# Reshaping a minibinder against a Neorickettsia COQ10 START domain protein

The target was a coenzyme Q-binding protein from Neorickettsia, of the COQ10 START domain family. Its site was a largely hydrophobic surface of strands, helices and loops, with charged residues around the margins.

Target sequence: MSGRYSYRDCKILPFSAYHAFAIVLDVVRYPEFIPWCEEIRIISKEEDTIRAEVMISFKGMRSSYISVIKFLPPTSEKGGRIEVRSTEGVFKHLYTLWEFYPQGSSSKVSFYIEYALRSRLINSMVRFMYNAAQKRIIEAFEQRCRTVVNSYESSQSDK

Starting binder, 63 residues: MKKRKKSIEEFKKEQEEELEFALDFLKESGGGDDDSEEELAVIAVFMEFRLFEYLDVVAEEEQ

Predicted complex (target, then binder):
């Protein structure tokens, strides 16, 4: 599909693979740190699969979508995984694969995402914004410096 | 140099700003129409990316 985008990355984290796995799987706590996430409700829970309704509220928009989560917990010797699919009519495609590898008291977490939005321009913008988000702390700091420079610039010879 | 609680609040603010920019861009690119399905799709993609970044915030706060 020509409009499909993917991204992958991995990190070493200073907590166990099970701890990282638990954070990602504990979807009902997402509203605590994602401000546009109003609530996540468990629709059904099977041995290895959770179906959840993700309820979104942002700037007057309220809506929801279904997320299907398949999981395999890590052990002290084996990696774990979480697969997330959000396929009910809202998206052309959204798939995420998490892998959790034990490294003693630390862990290696691998993240893979595939997505396709209707517009190729929007898909490209989302990809660029993710890269820009990683630089956001740096850019916000520079923007504050630039704001100060803008106040000075009419009386100083700097940019 | 402890910024646990402040860092999470800054992270949430940045998430709101980034999403607002993306949705404003979507409106301008789509001709100004209400495209609530595409907006929801953008939000869902952002949610997945933000969770990966949240693990760094947790790691830093536990240090």
């Amino acid at each position: 599909m020509s409009g499909r985008y993917s991204y992958r990355d991995c990190k070493i984290l200073p907590f166990s693979a099970y701890h990282a796995f638990a954070i990602v799987l504990d979807v009902v706590r997402y509203p605590e740190f994602i401000p546009w996430c109003e609530e996540i409700r468990i629709i059904s829970k099977e041995e290895d699969t959770i179906r959840a309704e993700v309820m979104i509220s942002f700037k007057g928009m309220r809506s929801s979508y279904i997320s299907v989560i398949k999981f395999l917990p890590p052990t002290s010797e084996k990696g774990g995984r979480i697969e997330v699919r959000s396929t009910e009519g809202v998206f052309k495609h959204l798939y995420t694969l998490w892998e959790f590898y034990p490294q003693g008291s630390s862990s290696k977490v691998s993240f893979y995402i595939e997505y396709a939005l209707r517009s190729r321009l929007i898909n490209s913008m989302v990809r660029f914004m993710y890269n820009a988000a990683q630089k956001r702390i740096i850019e916000a700091f520079e923007q504050r410096c630039r704001t100060v420079v803008n106040s000075y610039e009419s009386s100083q010879s700097d940019k | 140099m402890k910024k646990r609680k402040k860092s999470i609040e800054e992270f949430k603010k940045e998430q709101e700003e980034e999403l607002e920019f993306a949705l404003d861009f979507l409106k301008e690119s789509g001709g100004g129409d209400d495209d609530s399905e595409e907006e929801l799709a953008v939000i869902a993609v952002f949610m997945e990316f933000r969770l990966f970044e949240y693990l760094d915030v947790v790691a830093e706060e536990e240090q």

The binder began as two helices joined by a loop. Helix 1 lay against target Pro35, Trp36, Phe58 and Met125, while helix 2 ran across strand residues including target Tyr65, Trp98 and Phe111. All structures and outcomes here were computed, by assessing the interface of each predicted complex, and none was measured. Each candidate was compared with the template, the best design up to that point.

## Candidate 1: I43W

I43W ranked worse than the starting design. Binder Ile43 sat in helix 2 against target Trp36, Ile56 and Met61. Tryptophan kept those neighbours, reached target Ser57 and Phe58, and added a backbone hydrogen bond to target Trp36. The extra contacts do not explain the decline, though the indole may have been too bulky for this space.

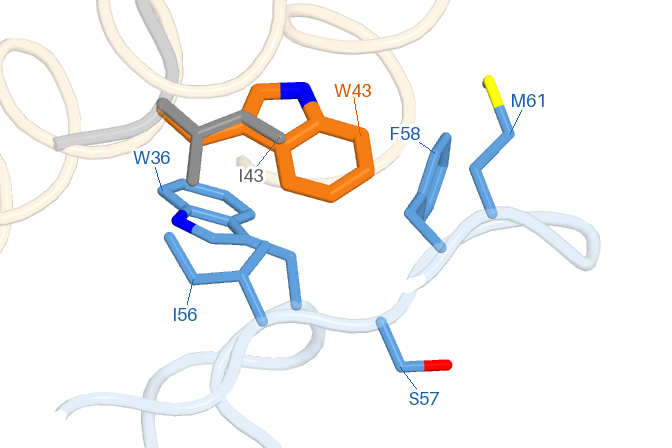
I43W beside target Trp36, Ile56, Phe58 and Met61, with the old side chain gray, the new one orange and target residues blue. Here and below, any dashes link polar atoms that lie close in one sampled model; some don't hold up in repeat predictions, and the text doesn't count them.

## Candidate 2: A22Q

With A22Q, the ranking stayed about level. In helix 1, binder Ala22 had touched target Met125; glutamine instead lay against target Met129 and hydrogen-bonded to its backbone. Binder Phe21 meanwhile lost that methionine, so the new contacts probably amounted to an exchange.

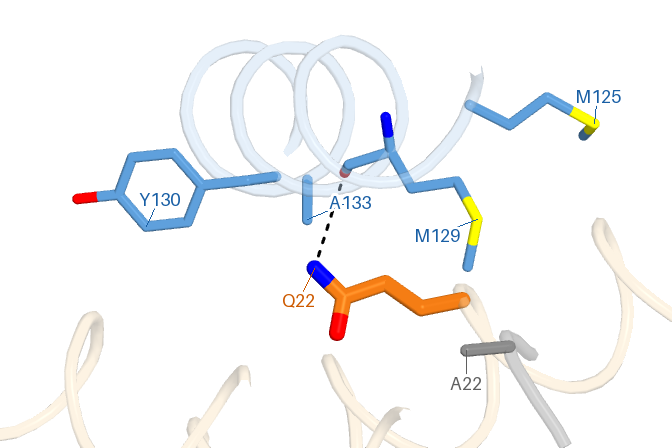
A22Q with target Met125, Met129, Tyr130 and Ala133.

## Candidate 3: K12A/F49M

The pair K12A/F49M ranked worse. Shortening binder Lys12 in helix 1 kept target Pro35 but gave up target Phe33. In helix 2, methionine at 49 lost the phenylalanine's contacts with target Tyr7 and Phe111, picking up target Tyr115 and Val126. Both substitutions withdrew from aromatic partners, and either could have been responsible.

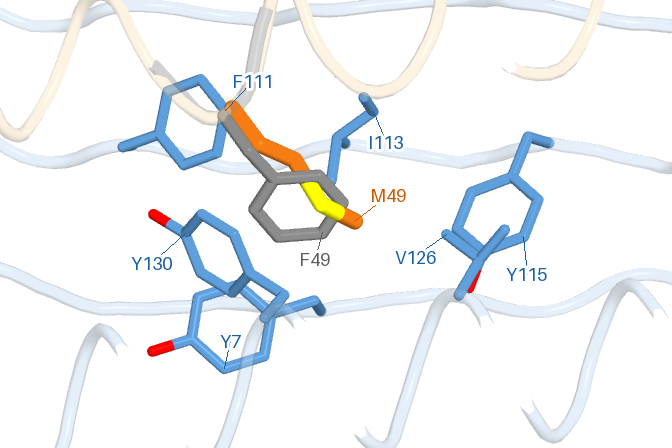
F49M among target Tyr7, Phe111, Ile113, Tyr115 and Tyr130.

## Candidate 4: F49P

F49P also ranked worse than the template. Proline still touched target Phe111 and Tyr130 but no longer reached target Tyr7 or Ile113, and binder Asp35 lost its salt bridge to target Arg118. Removing the aromatic ring probably left this patch underfilled, and proline, lacking an amide hydrogen, may also have disturbed helix 2.

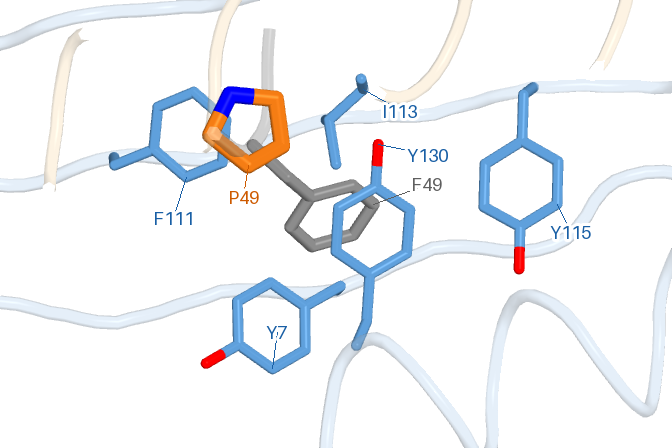
F49P with target Tyr7, Phe111, Ile113 and Tyr130.

## Candidate 5: L19F/F46L/L55P

Together, L19F/F46L/L55P gave a worse ranking. Phenylalanine at binder position 19 kept target Trp36 but lost Phe58. Leucine at 46 let go of target Trp36 and Met129 while gaining Tyr130, and proline at 55 traded target Leu13 and Ile23 for Phe15. A proline within helix 2 is an obvious suspect, but hydrophobic packing changed at all three positions.

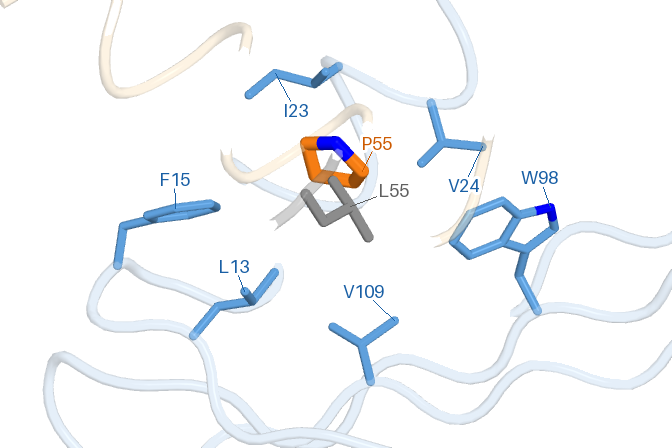
L55P with target Leu13, Phe15, Ile23 and Trp98.

## Candidate 6: S29F

S29F made no appreciable difference to the ranking. Binder Ser29, near the end of helix 1, only grazed target Leu121 and Ile122, and phenylalanine merely brushed Leu121. The ring apparently found little surface to bury against.

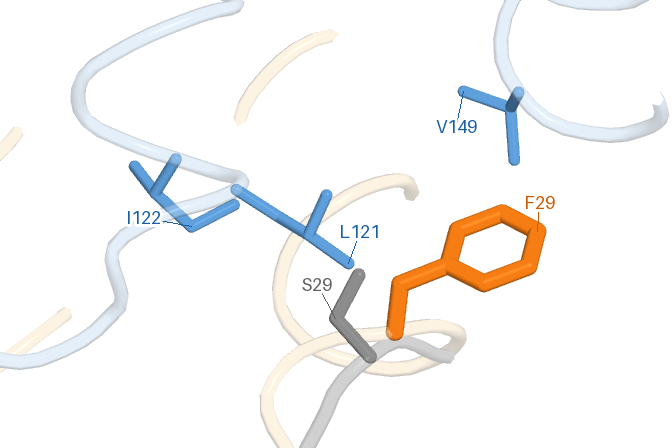
S29F near target Leu121 and Ile122.

## Candidate 7: F49Y/F52Y/E53Y

The tyrosine substitutions F49Y/F52Y/E53Y ranked about the same as the template. Binder Tyr49 retained the phenylalanine's partners and added target Tyr115 and Val126. Binder Tyr52 stayed against target Trp98 and Phe111, with new hydrogen bonds to target Asp9 and the backbone of Cys10. Binder Tyr53 met target Tyr130 as glutamate had, and hydrogen-bonded to its backbone. The retained rings probably preserved the fit, while the new bonds may only have repaid the cost of taking hydroxyls out of water.

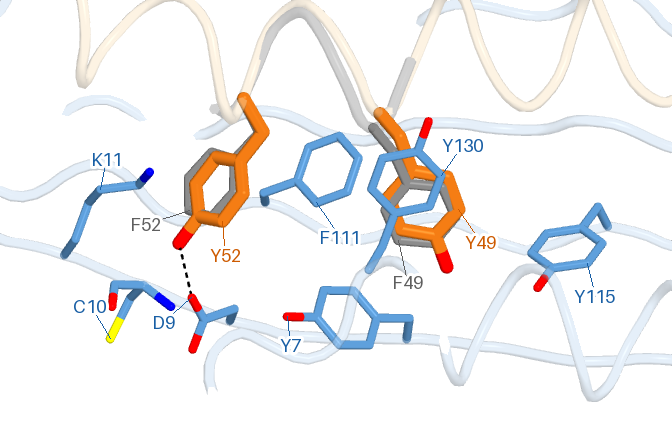
F52Y and F49Y with target Tyr7, Asp9, Cys10, Lys11, Phe111 and Tyr130.

## Candidate 8: F25R/E53R

F25R/E53R left the ranking essentially unchanged. Binder Phe25 had covered target Leu121, Ile122 and Met125, whereas arginine kept only the methionine. At binder position 53, arginine just skimmed target Tyr130 and Ile137. Despite the thinner packing, neither original side chain seemed essential in this pose.

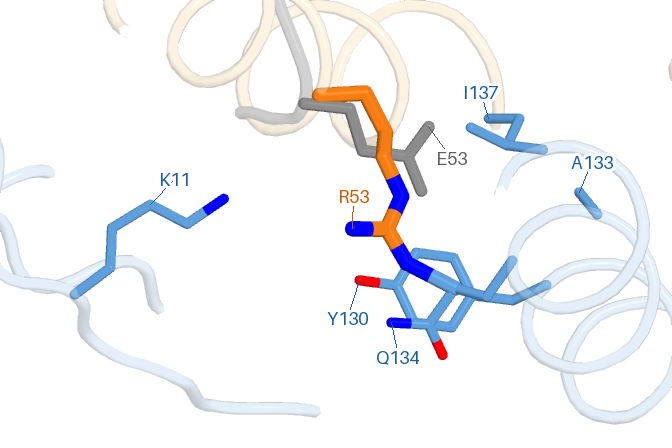
E53R near target Lys11, Tyr130 and Ile137.

## Candidate 9: Q15E/D56P

Q15E/D56P ranked far worse. In the template, binder Gln15 rested on target Pro35 and Trp36, and binder Asp56 formed a salt bridge with target Lys11. The candidate could not be placed reliably on the target, so its contacts are unknown. Proline cannot make that salt bridge and may have distorted helix 2, while glutamate put a charge beside nonpolar residues; either might have contributed.

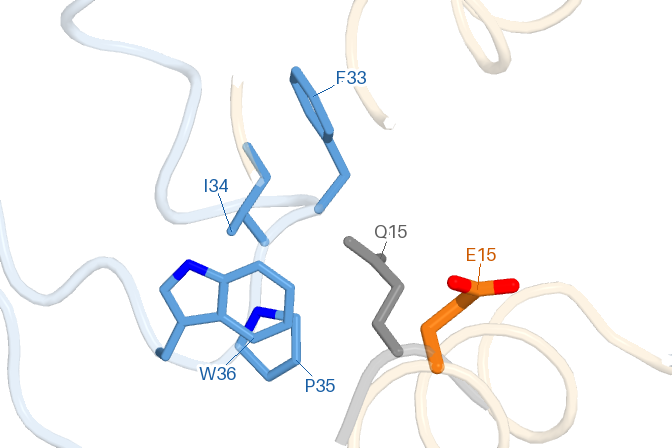
Q15E, laid onto the earlier design's pose, with target Phe33, Ile34, Pro35 and Trp36.

## Candidate 10: E62K

The charge reversal E62K ranked level with the template. Binder Glu62, at the end of helix 2, was only marginally in contact with target Phe15 and His19, and lysine settled more closely against both. This position was probably too peripheral for its charge to matter much.

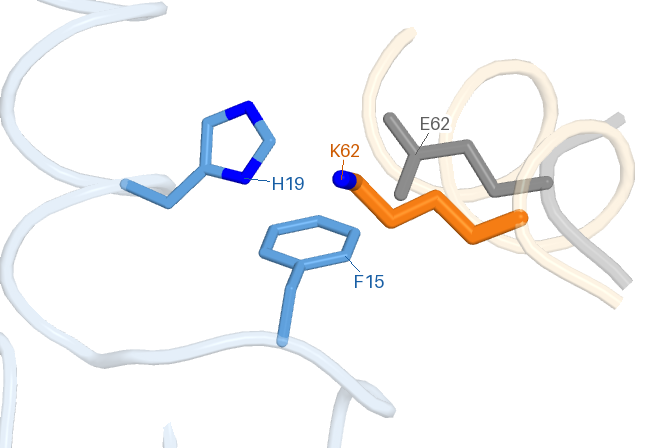
E62K beside target Phe15 and His19.

## Candidate 11: D34L

D34L ranked far better and became the new template. Binder Asp34, in the connecting loop, had no consistent partner, whereas leucine packed against target Leu121. Helix 1 contacts changed too: binder Ala22 met target Phe128 and binder Phe25 met target Ser124, while binder Glu16 and Glu20 left target Phe58. Replacing a carboxylate with a hydrocarbon plausibly suited the nonpolar patch at target Leu121, though the wider rearrangement may have supplied part of the gain.

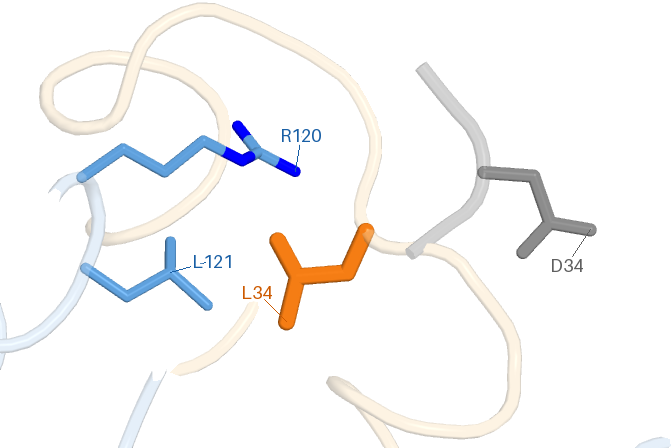
D34L with target Arg120 and Leu121, the Asp34 binder laid onto the pose of the Leu34 binder.

## Candidate 12: L19V/A22D/A59R

Against the D34L template, L19V/A22D/A59R ranked far worse. Valine at binder position 19 kept target Trp36 and Phe58. Aspartate at 22 left target Phe128 for Met129 and formed a salt bridge with target Arg136, which binder Glu18 lost. Arginine at 59 spread from target Pro14 onto Leu13 and Phe15 and hydrogen-bonded to the backbone of target Ile12. Binder Phe21 also came off target Phe128, suggesting that helix 1 was less well seated, although no single substitution can be blamed.

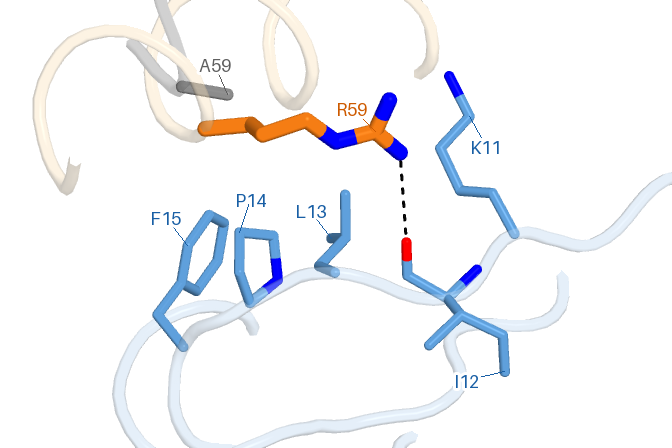
A59R with target Ile12, Leu13, Pro14 and Phe15.

## Candidate 13: E20K

E20K ranked neither better nor worse. Binder Glu20 in helix 1 had formed a salt bridge with target Lys59; lysine simply lay alongside that residue. The ion pair evidently contributed little, perhaps because water screened it.

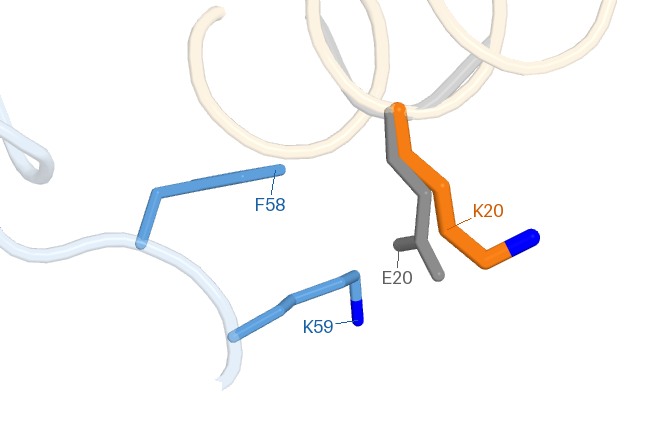
E20K near target Phe58 and Lys59.

## Candidate 14: S29A/G30N/V45L

The combination S29A/G30N/V45L ranked far worse. Alanine at binder position 29 gave up hydrogen bonds to target Ser124 and touched target Met125. Asparagine at 30 lost the glycine's backbone hydrogen bond to target Arg120 and met target Ile122. In helix 2, leucine at 45 kept target Tyr115 but exchanged Met125 for Ile113 and Val126. The pose shifted, taking binder Phe21 and Ala22 off target Phe128. The larger side chains at 30 or 45 may have forced that movement.

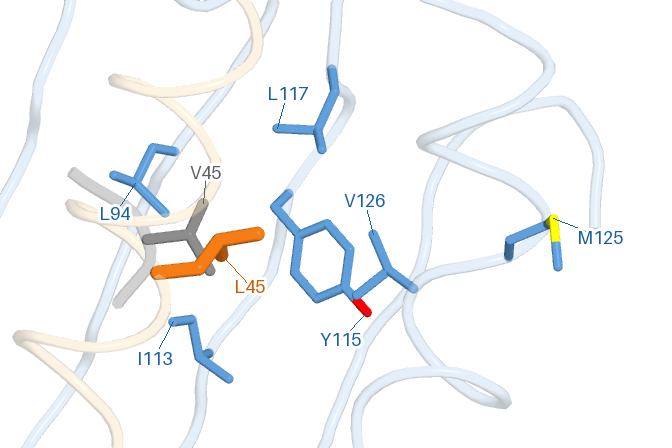
V45L among target Ile113, Tyr115, Met125 and Val126.

## Candidate 15: S29A/L51V

S29A/L51V ranked better, and both substitutions were carried forward. Alanine at binder position 29 again lost the hydrogen bonds to target Ser124, now only brushing it. Valine at 51 in helix 2 kept the leucine's hydrophobic neighbours, target Val24, Tyr30, Phe33 and Trp98. These contacts offer no clear explanation for the gain. The result did suggest that S29A was not enough to account for the previous candidate's decline.

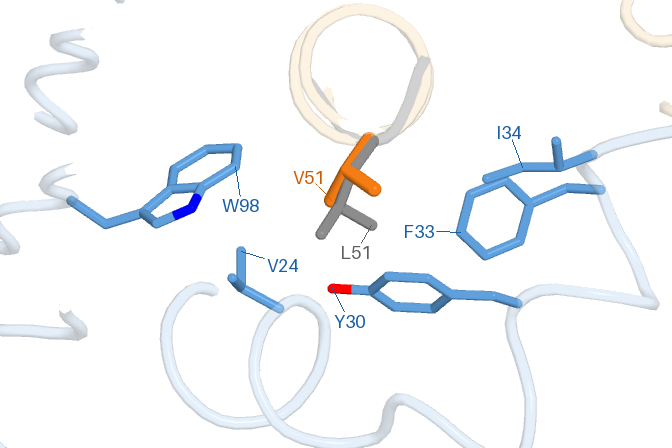
L51V among target Val24, Tyr30, Phe33 and Trp98.

## Candidate 16: E18D/L23M/E48T

With E18D/L23M/E48T, the design ranked far worse than the new template. Aspartate at binder position 18 kept the salt bridge to target Arg136 but lost the glutamate's packing on target Phe128. Methionine at 23 scarcely reached target Phe58, where leucine had rested. Threonine at 48 gained target Trp98 but lost the hydrogen bond to target Thr96. Binder Phe21 and Ala22 once more left target Phe128. Any of these losses could have mattered.

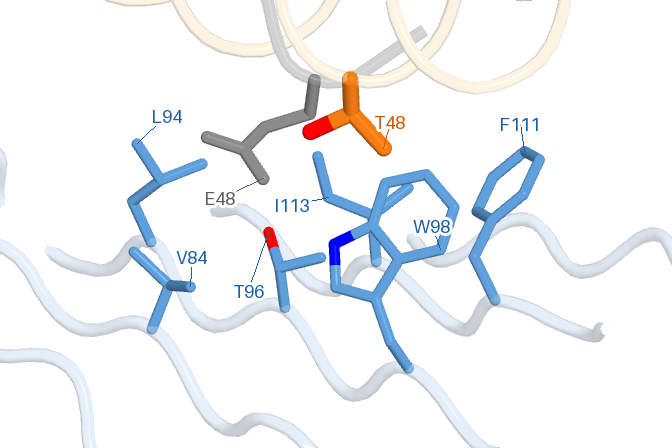
E48T with target Thr96, Trp98, Phe111 and Ile113.

## Candidate 17: A22L/E38L/R50T

A22L/E38L/R50T ranked better and replaced the template. Leucine at binder position 22 kept target Phe128 and added Met125. Leucine at 38 surrendered salt bridges to target Arg118 and Arg120 and lay against target Leu117 and Ser119. Threonine at 50 stayed on target Ile34 and Trp36, removing a positive charge that had been close to target Arg136. Fuller hydrophobic packing and reduced repulsion are both plausible reasons, but the substitutions were not tested separately.

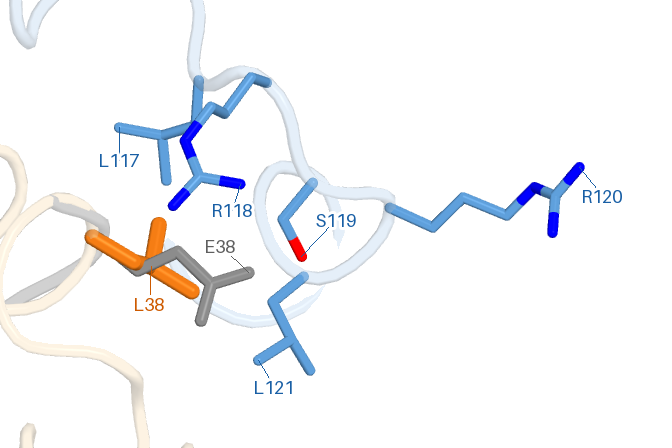
E38L with target Leu117, Arg118, Ser119 and Arg120.

## The final design

The best design overall carried A22L/S29A/D34L/E38L/R50T/L51V. It ranked far better than the start, and its interface was predicted with confidence.

Final binder: MKKRKKSIEEFKKEQEEELEFLLDFLKEAGGGDLDSELELAVIAVFMEFTVFEYLDVVAEEEQ

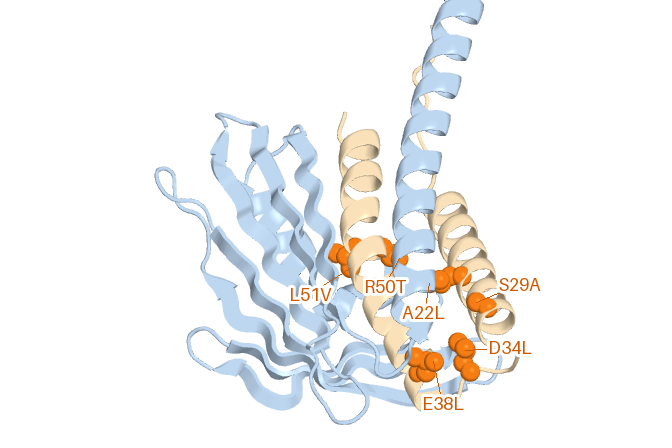
The final complex, with the target pale blue, the binder pale orange and the side chains that differ from the start as orange spheres.

## What this target wants from a binder

The predictions favor a largely hydrophobic helix 2. In the final model, binder Leu40, Ile43 and Met47 gathered around target Ile56, Phe46 lay against target Trp36, and Val51 and Leu55 continued along the site. Aromatic rings at binder positions 49 and 52 met target Phe111, with tyrosine tolerated in combination. Binder Glu48 and Asp56 supplied polar contacts to target Thr96 and Lys11, though neither was tested alone.

On helix 1, the predictions favor nonpolar side chains, with binder Leu19 and Leu23 on target Phe58 and binder Phe21 and Leu22 on target Phe128. Every candidate that pulled away from target Phe128 ranked far worse. Leucine at binder position 34 gave the clearest single gain, although it no longer made a steady contact in the final model, so its benefit may be partly indirect.

The predictions argue against tryptophan at binder position 43 and proline within helix 2, and suggest caution about a positive charge at 50, near target Arg136. Charge at binder positions 20 and 62 mattered little, and added hydrogen bonds or salt bridges did not by themselves signal a better design.